# Side-chain swaps in an antibody Fv against a TPR repeat-containing protein

The target is a TPR repeat-containing protein from Desulfatibacillum aliphaticivorans.

Target sequence: MLGKFDQAEPLYKRAMQITEKTYGRNNPNTANVLFNTGLLCYSRKEYKKAVELVAEATDIMEKTLGADHPETIRYKDNLKNLRKMMD

Starting Fv, with heavy (HC) and light (LC) chains each numbered sequentially: VH: QVQLVQSGAEVKKPGASVKVSCKASGYISPGEAISWVRQAPGQGIEWMGWIILQDGLNNYAQKVQGRVTMTTDRSTSTAYMDLRSLRSDDTAVYYCARTYIGGDSEEASEFAFDVWGQGTTVTVSS VL: DVVMTQSPLSLPVTLGQPASISCRSSQSLLDPPDPVDLNWFQQRPGQSPRRLIYKVSNRSSGVPDRFSGSGSGTDFTLKISRVEAEDVGFYYCMQYSVVPTTFGGGTKVEIK

Modelled complex:
């Protein structure tokens, strides 16, 4: 790997700026950007950041679509699995 | 050498569900994932999502969110793709393919879609 | 989503002659200093796709050296130096630098 590497952070910042302007912070589309960015952080072994982003995405999904929504449940399951890896 | 073997062809009616399996043989590394794609008759290839075999982490294509569930059975090294509320335009050959998630960038690139299952034809018709 | 546009859609070739397939992305796949994650696949009639090339120019194991890949940015090329009868089928490019992963529409190679 050459030069600066934390590629998740530039992608996260750019995508979040566009998404928040278009949909606002508390929106399922914003949650999706956070979730995808969190999994990208996971793929680059940035596990603490991955948990933070997926947890924030899950909170948004619970507040917008509700705890029983299939996508909220999927987000929660991913968060649980990520946290389990940190143990 | 890893091989991926998929379940057999399915014929379904609109509104039904289908569950396709993809069994991996050989050693399974912690970052190994199964990607699912589909190819409608006479059409190109559409990515549907991936799931990591060892831990169940997953990501779905936005187009199929809400209708797809991807799961794994660690004891049999098998990935599953369950597609619900089938429509006629879900008629396709469904493939699983190997990749790596959570490895370094060289490993992820070298093993991206390097091994494919034989395909599972799903036909949705009245 | 990044759109991958292949040309030509149909490529009739004479046995023993070269063939060239183009793949163009709707946005640059180059993100310096990172490598470009672009693959080429062959799908023979009735078969699953088979990876030929990964990371633009790396041949997969068991792929004949008549296949080569090149390109950068938005423009990528697969070349077959001398087409053989077994090369008939569809060819696809795929990018996985940007989420979601996307495939080109395919190029049919056939013997004229």
């Amino acid at each position: 790997m050459l030069g600066k590497f934390d590629q998740a952070e530039p992608l996260y910042k750019r995508a979040m700026q566009i998404t928040e302007k278009t949909y606002g912070r508390n929106n399922p589309n914003t949650a999706n950007v956070l979730f995808n960015t969190g999994l990208l952080c996971y793929s680059r072994k940035e596990y603490k950041k991955a948990v933070e982003l997926v947890a924030e995405a899950t909170d948004i999904m619970e507040k917008t679509l509700g705890a029983d929504h299939p996508e909220t449940i999927r987000y929660k399951d991913n968060l649980k699995n990520l946290r389990k890896m940190m143990d | 050498q890893v091989q991926l073997v998929q379940s057999g062809a399915e014929v379904k009616k609109p509104g039904a569900s289908v569950k396709v399996s993809c069994k991996a043989s050989g050693y399974i590394s912690p970052g190994e994932a199964i990607s699912w794609v589909r190819q409608a008759p006479g059409q190109g290839i559409e990515w549907m999502g991936w799931i990591i075999l060892q831990d169940g982490l997953n990501n779905y294509a936005q187009k199929v969110q809400g209708r797809v569930t991807m799961t794994t059975d660690r004891s049999t090294s098998t990935a599953y793709m369950d597609l619900r509320s089938l429509r006629s335009d879900d008629t396709a050959v469904y493939y699983c393919a190997r990749t790596y998630i959570g490895g370094d960038s060289e490993e992820a690139s070298e093993f991206a879609f390097d091994v494919w299952g034989q395909g599972t034809t799903v036909t949705v018709s009245s | 989503d990044v759109v991958m546009t292949q040309s030509p859609l149909s490529l009739p070739v004479t046995l023993g002659q070269p063939a060239s397939i183009s793949c163009r992305s709707s946005q640059s796949l180059l993100d310096p200093p990172d490598p470009v994650d672009l693959n080429w696949f062959q799908q023979r009639p009735g078969q699953s796709p088979r990876r030929l090339i990964y990371k633009v120019s790396n041949r997969s194991s068991g792929v004949p050296d008549r296949f080569s890949g090149s390109g950068s940015g938005t423009d990528f090329t697969l070349k077959i130096s001398r087409v053989e009868a077994e090369d008939v089928g569809f060819y696809y490019c795929m990018q996985y630098s940007v989420v979601p992963t996307t495939f080109g529409g395919g190029t049919k190679v056939e013997i004229k």

Everything said here about structures and binding comes from computational prediction, not from measurement.

## HC Asp55→Phe and HC Asn58→Thr

Swapping HC Asp55→Phe and HC Asn58→Thr, both in CDR-H2, gives a large predicted loss, and the starting design remains the incumbent. At the start, HC Asp55 lies against target Met85 and hydrogen-bonds through its backbone to target Asn81, while HC Asn58 hydrogen-bonds to target Arg74 and Asn78. The mutant cannot be placed reliably on the target. Threonine may be too short to replace the amide's bonds, but the bulky phenylalanine could also be responsible.

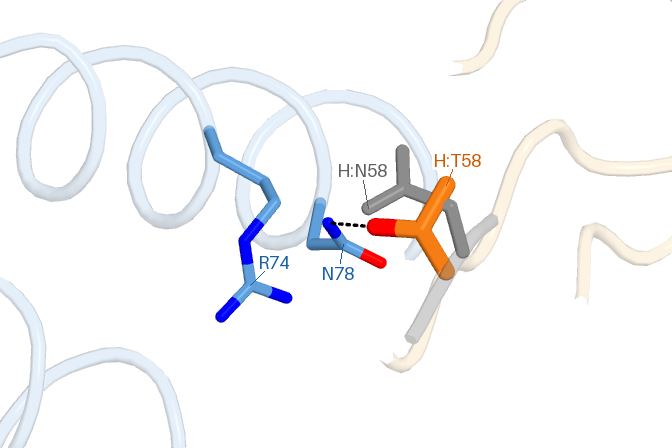
HC Asn58→Thr is shown beside target Arg74 and Asn78, with the old side chain gray, the new one orange and target residues blue. Only one of the repeated predictions is pictured each time, with dashes for its possible hydrogen bonds; the discussion ignores those that don't recur across predictions.

## LC Asp31→Trp

LC Asp31→Trp, in CDR-L1, is predicted to be harmless but no help, so it is not kept. The aspartate only grazes target Gln7, and the tryptophan only grazes target Leu11. A large ring presumably offers little when so little of it meets the target.

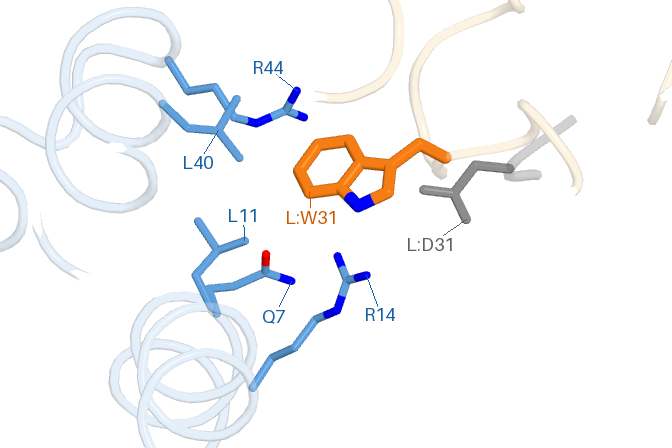
LC Asp31→Trp is shown with target Gln7, Leu11, Arg14, Leu40 and Arg44.

## HC Asp55→Asn

HC Asp55→Asn is predicted to strengthen binding, and this mutant becomes the incumbent. The residue keeps its backbone hydrogen bond to target Asn81, gives up its packing against target Met85 and gains a hydrogen bond to target Tyr42. Asparagine is close to aspartate in size, but it is neutral and can donate hydrogen bonds as well as accept them. That probably suits the surroundings of the tyrosine hydroxyl better.

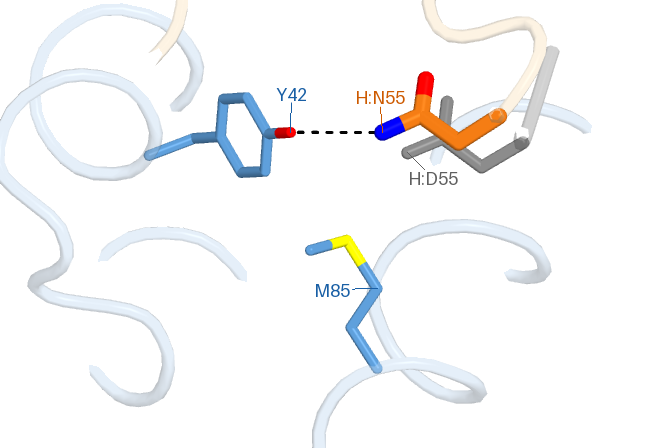
HC Asp55→Asn is shown with target Tyr42 and Met85.

## HC Leu57→Pro

In CDR-H2, HC Leu57→Pro is predicted to be very harmful and is discarded. The leucine nestles among target Tyr42, Asn78, Asn81 and Leu82, all on helices, whereas the mutant has no dependable bound arrangement. Proline has less reach, lacks a backbone NH and restricts the backbone, so it may both empty this patch and distort the loop.

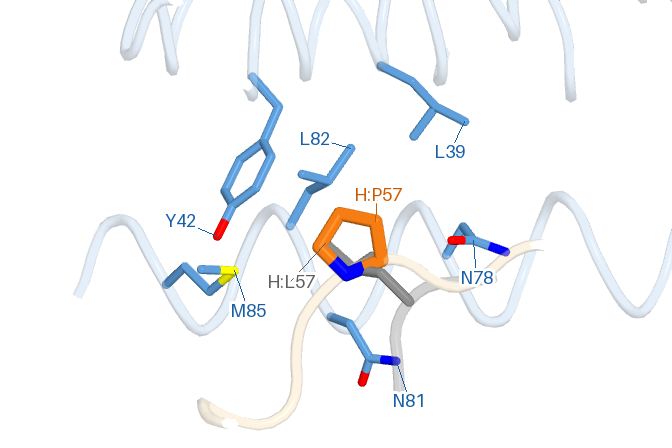
HC Leu57→Pro is shown among target Leu39, Tyr42, Asn78, Asn81, Leu82 and Met85.

## LC Gln27→Arg

Predicted binding is essentially unchanged by LC Gln27→Arg in CDR-L1, and the incumbent stands. The glutamine just brushes target Arg14, and the swap puts a second positive charge close to that residue. Elsewhere, HC Asn55 picks up packing against target Met85. The repulsion may be weak at this margin or offset by that packing.

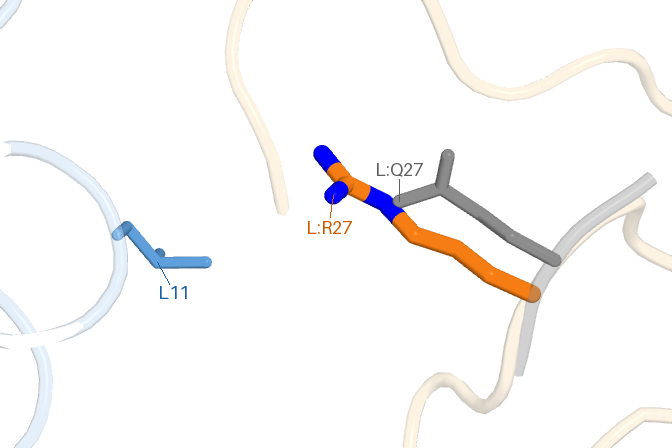
LC Gln27→Arg is shown near target Leu11, with the old binder superimposed on the new pose.

## HC Asn55→Arg

HC Asn55→Arg brings a predicted loss, so asparagine stays. Arginine retains the hydrogen bond to target Tyr42 and the backbone bond to target Asn81, and it adds packing against target Met85. These contacts do not explain the loss. One possibility is that a long, flexible, charged side chain costs more to hold here than a compact amide.

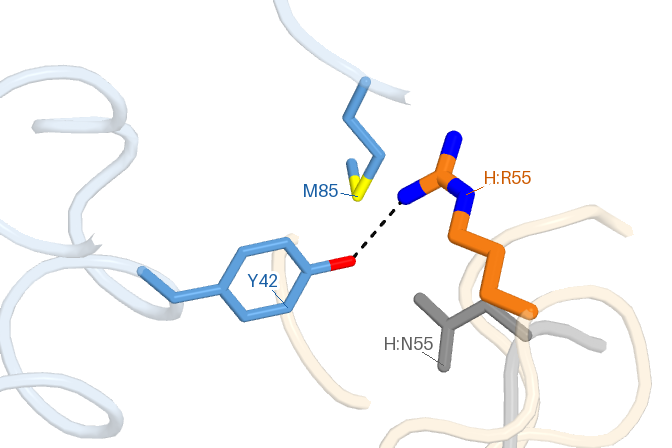
HC Asn55→Arg is shown with target Tyr42 and Met85.

## HC Ser105→Thr

The CDR-H3 swap HC Ser105→Thr is predicted to be neutral and is not carried forward. Serine scarcely reaches target Lys4, while threonine rests against it and forms a hydrogen bond. Lysine side chains are often mobile and well hydrated, which may be why the new contact counts for little.

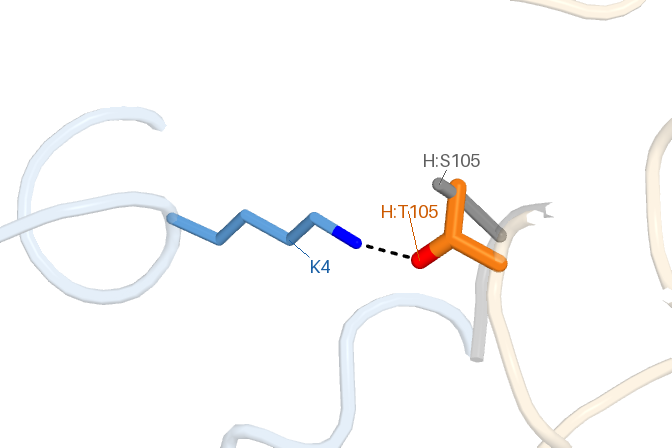
HC Ser105→Thr is shown with target Lys4, with the old binder overlaid on the new pose.

## HC Asn58→Ile and HC Asp104→Ile

Together, HC Asn58→Ile and HC Asp104→Ile are predicted to weaken binding greatly, and neither is kept. The prediction finds no convincing way to seat the mutant on the target. An isoleucine side chain cannot reproduce the hydrogen bonds from HC Asn58 to target Arg74 and Asn78, while HC Asp104, in CDR-H3, has no consistent target contact to lose. This points toward HC position 58, although an effect on the shape of CDR-H3 cannot be excluded.

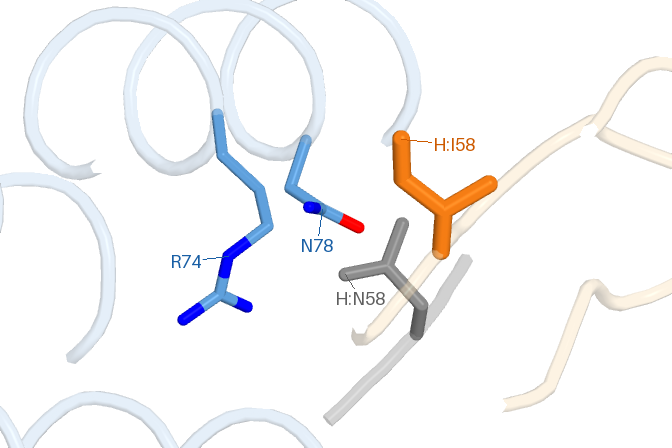
HC Asn58→Ile is shown with target Arg74 and Asn78.

## HC Gly56→Asn and LC Leu29→Trp

Combining HC Gly56→Asn with LC Leu29→Trp yields a predicted gain, and both enter the incumbent. In CDR-H2, the glycine skims target Asn81, and the asparagine makes similarly faint contact with target Asn78 and Asn81. In CDR-L1, tryptophan settles against target Leu11, which the leucine hardly reaches. Either the added nonpolar contact or a less flexible CDR-H2 could help, and this mutant does not separate the two.

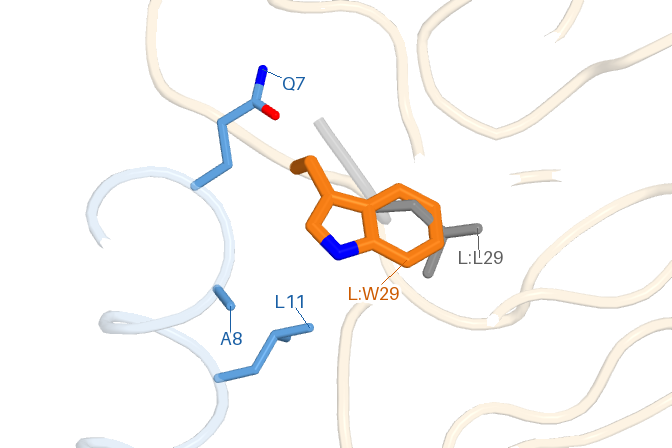
LC Leu29→Trp is shown with target Gln7, Ala8 and Leu11, with the old binder superimposed on the new pose.

## HC Ile52→Val and HC Asn59→Glu

A large predicted loss follows from HC Ile52→Val with HC Asn59→Glu, and both CDR-H2 swaps are dropped. HC Ile52 packs against target Tyr42, which the shorter valine only just reaches. HC Asn59 hydrogen-bonds to target Asn36 and leans on target Leu39, whereas glutamate makes only glancing contact with these and with target Asn32, Phe35 and Arg74.

The binder also shifts. HC Leu57 loses its packing against target Asn81, and the hydrogen bonds from HC Gln62 to target Asn29 and from HC Gln65 to target Asn32 disappear. This region seems to need a close fit, though either swap could be what upsets it.

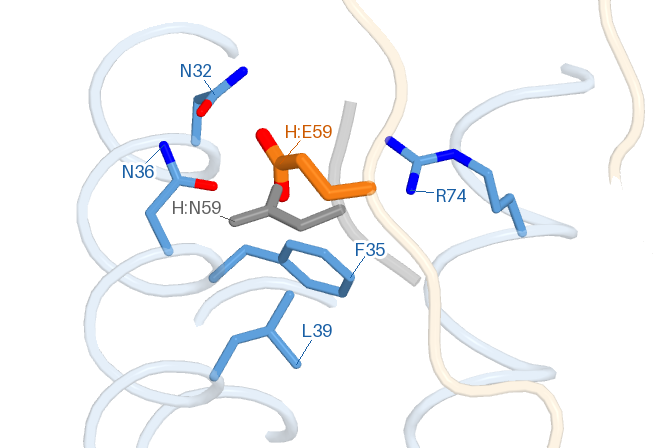
HC Asn59→Glu is shown with target Asn32, Phe35, Asn36, Leu39 and Arg74.

## HC Leu57→Met and LC Asp37→Tyr

The mutant carrying HC Leu57→Met and LC Asp37→Tyr shows a large predicted loss and is set aside. Methionine still meets target Tyr42 and Leu82 but lacks the leucine's packing against target Asn78 and Asn81. The binder moves, and HC Gln65 loses its hydrogen bond to target Asn32. Branched leucine may fill this patch better than linear methionine. LC position 37, in CDR-L1, has no lasting target contact with either side chain, but it could act indirectly.

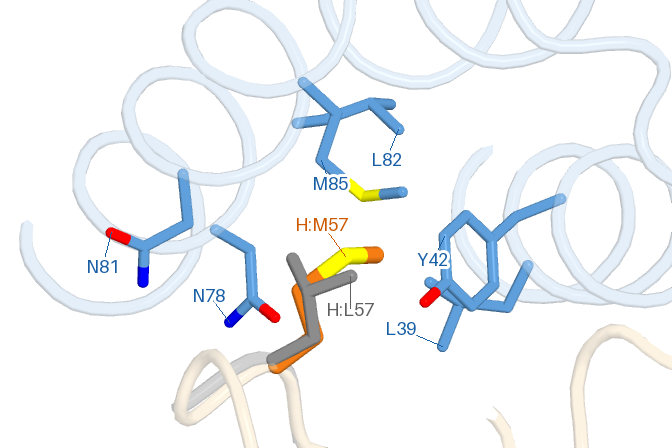
HC Leu57→Met is shown among target Leu39, Tyr42, Asn78, Asn81, Leu82 and Met85.

## LC Asp31→Trp alongside LC Trp29

On the current incumbent, LC Asp31→Trp again leaves predicted binding about level and is not adopted. Here the aspartate has no regular contact with the target, and tryptophan lies against target Pro10. Aromatic rings often pair well with proline, but this contact with a target loop appears to add little.

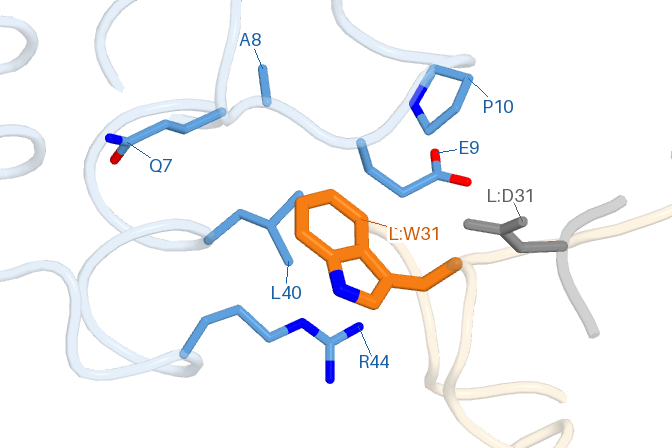
LC Asp31→Trp is shown with target Pro10 and nearby residues including Gln7 and Arg44, with the old binder overlaid on the new pose.

## LC Asp31→Tyr

LC Asp31→Tyr produces neither a predicted gain nor a loss, so aspartate stays. Like tryptophan, tyrosine reaches target Pro10, where the aspartate makes no stable contact. The agreement between the two rings suggests that aromatic bulk brings no net benefit at this position.

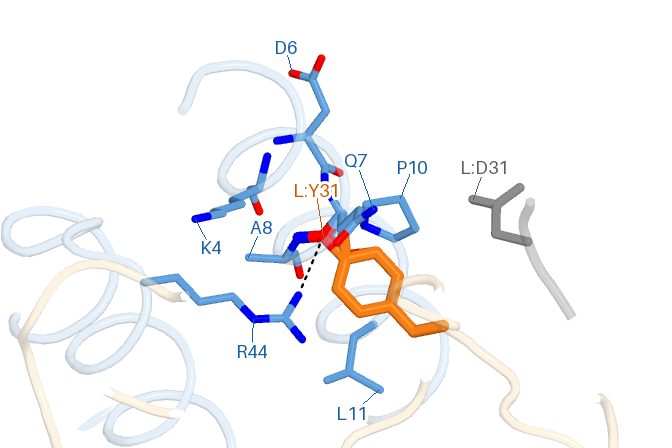
LC Asp31→Tyr is shown with target residues including Gln7, Pro10, Leu11 and Arg44, with the old binder superimposed on the new pose.

## HC Gly102→Trp and LC Asp37→Glu

The pairing of HC Gly102→Trp and LC Asp37→Glu is predicted to be harmful, and the incumbent is retained. The CDR-H3 glycine sits lightly by target Tyr42, Ser43 and Lys45, while tryptophan packs against target Tyr47. LC position 37 still makes no consistent target contact. The new packing does not account for the loss. CDR-H3 may need glycine's flexibility, or the longer acid may disturb the binder internally.

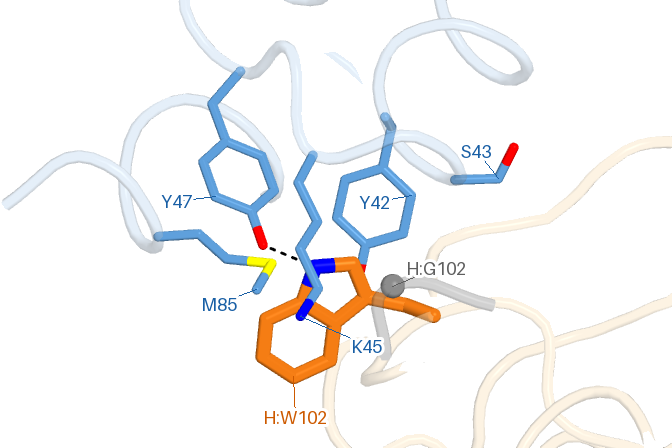
HC Gly102→Trp is shown with target Tyr42, Ser43, Lys45, Tyr47 and Met85.

## HC Ser105→Tyr and LC Trp29→Thr

HC Ser105→Tyr with LC Trp29→Thr is predicted to be harmless but offers no gain, and neither swap is kept. Tyrosine reaches target Met1 from a position where serine now has no persistent contact. Threonine gives up the tryptophan's packing against target Leu11 and merely brushes that residue and target Arg14. The two effects may cancel, or both may be small.

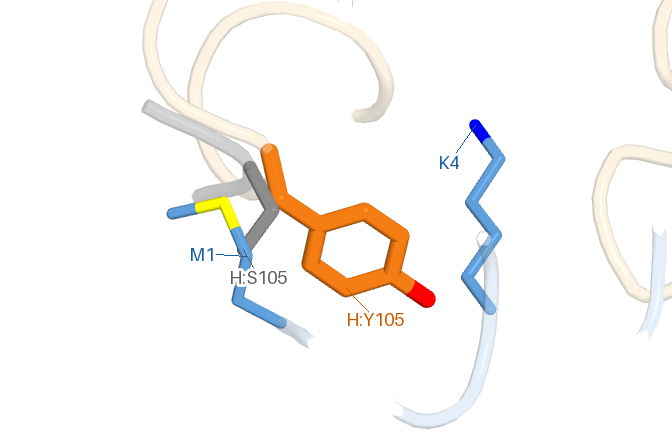
HC Ser105→Tyr is shown with target Met1 and Lys4.

## LC Trp29→Leu and LC Tyr96→Asn

LC Trp29→Leu and LC Tyr96→Asn are together predicted to strengthen binding, making this mutant the incumbent. The restored leucine has only faint contact with target Leu11, where the tryptophan packs, and LC position 96, in CDR-L3, does not steadily engage the target before or after.

Other contacts rearrange. LC Asp34 gains a salt bridge with target Arg44, LC Asp31 packs against target Leu11, and HC Gln62 packs against target Asn32. The hydrogen bonds from HC Gln62 to target Asn29 and from HC Gln65 to target Asn32 are lost. Smaller side chains may let CDR-L1 settle differently, but neither swap can be credited alone.

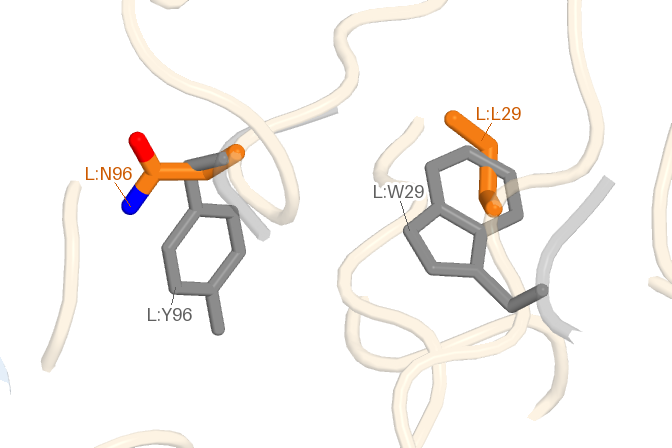
LC Trp29→Leu and LC Tyr96→Asn are shown with the old binder overlaid on the new pose and no target residue close enough to draw.

## The resulting design

The best design overall carries HC Asp55→Asn, HC Gly56→Asn and LC Tyr96→Asn, with LC position 29 back at leucine. It shows a large predicted gain over the start, and its interface is modelled with confidence.

Final sequences: VH: QVQLVQSGAEVKKPGASVKVSCKASGYISPGEAISWVRQAPGQGIEWMGWIILQNNLNNYAQKVQGRVTMTTDRSTSTAYMDLRSLRSDDTAVYYCARTYIGGDSEEASEFAFDVWGQGTTVTVSS VL: DVVMTQSPLSLPVTLGQPASISCRSSQSLLDPPDPVDLNWFQQRPGQSPRRLIYKVSNRSSGVPDRFSGSGSGTDFTLKISRVEAEDVGFYYCMQNSVVPTTFGGGTKVEIK

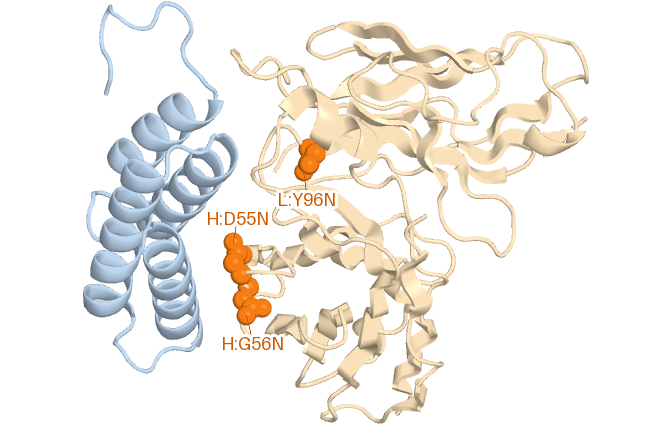
The whole final complex is shown with the target pale blue, the binder pale orange and the side chains that differ from the start as orange spheres.

## What this target wants from a binder

The predictions favor an interface built around CDR-H2, with nonpolar side chains fitted against the target's helices. HC Trp50 covers target Leu39, HC Ile52 and HC Ile101 meet target Tyr42, and HC Leu57 sits among target Tyr42, Asn78, Asn81 and Leu82.

Around this core they favor compact, neutral amides. HC Asn55 hydrogen-bonds to target Tyr42, HC Asn58 to target Arg74 and Asn78, and HC Asn59 to target Asn36. The evidence is cleanest at HC position 55, where asparagine is predicted to outperform both aspartate and arginine. HC Asn56 and LC Asn96 are supported only as members of paired swaps. In the final model, the light chain adds the salt bridge from LC Asp34 to target Arg44, a hydrogen bond from LC Asp31 to the backbone of target Leu11, and packing by LC Pro32 and LC Val99 against target Ala8 and Asn36, respectively.

The predictions disfavor proline at HC position 57. They also argue for caution in replacing HC Ile52, HC Leu57, HC Asn58, HC Asn59, HC Gly102 or LC Asp37, though most of those losses come from pairs in which blame cannot be assigned. Extra contacts with target Lys4 or Pro10 bring no predicted benefit, so preserving the fit of CDR-H2 appears to matter more than adding contacts at the edges.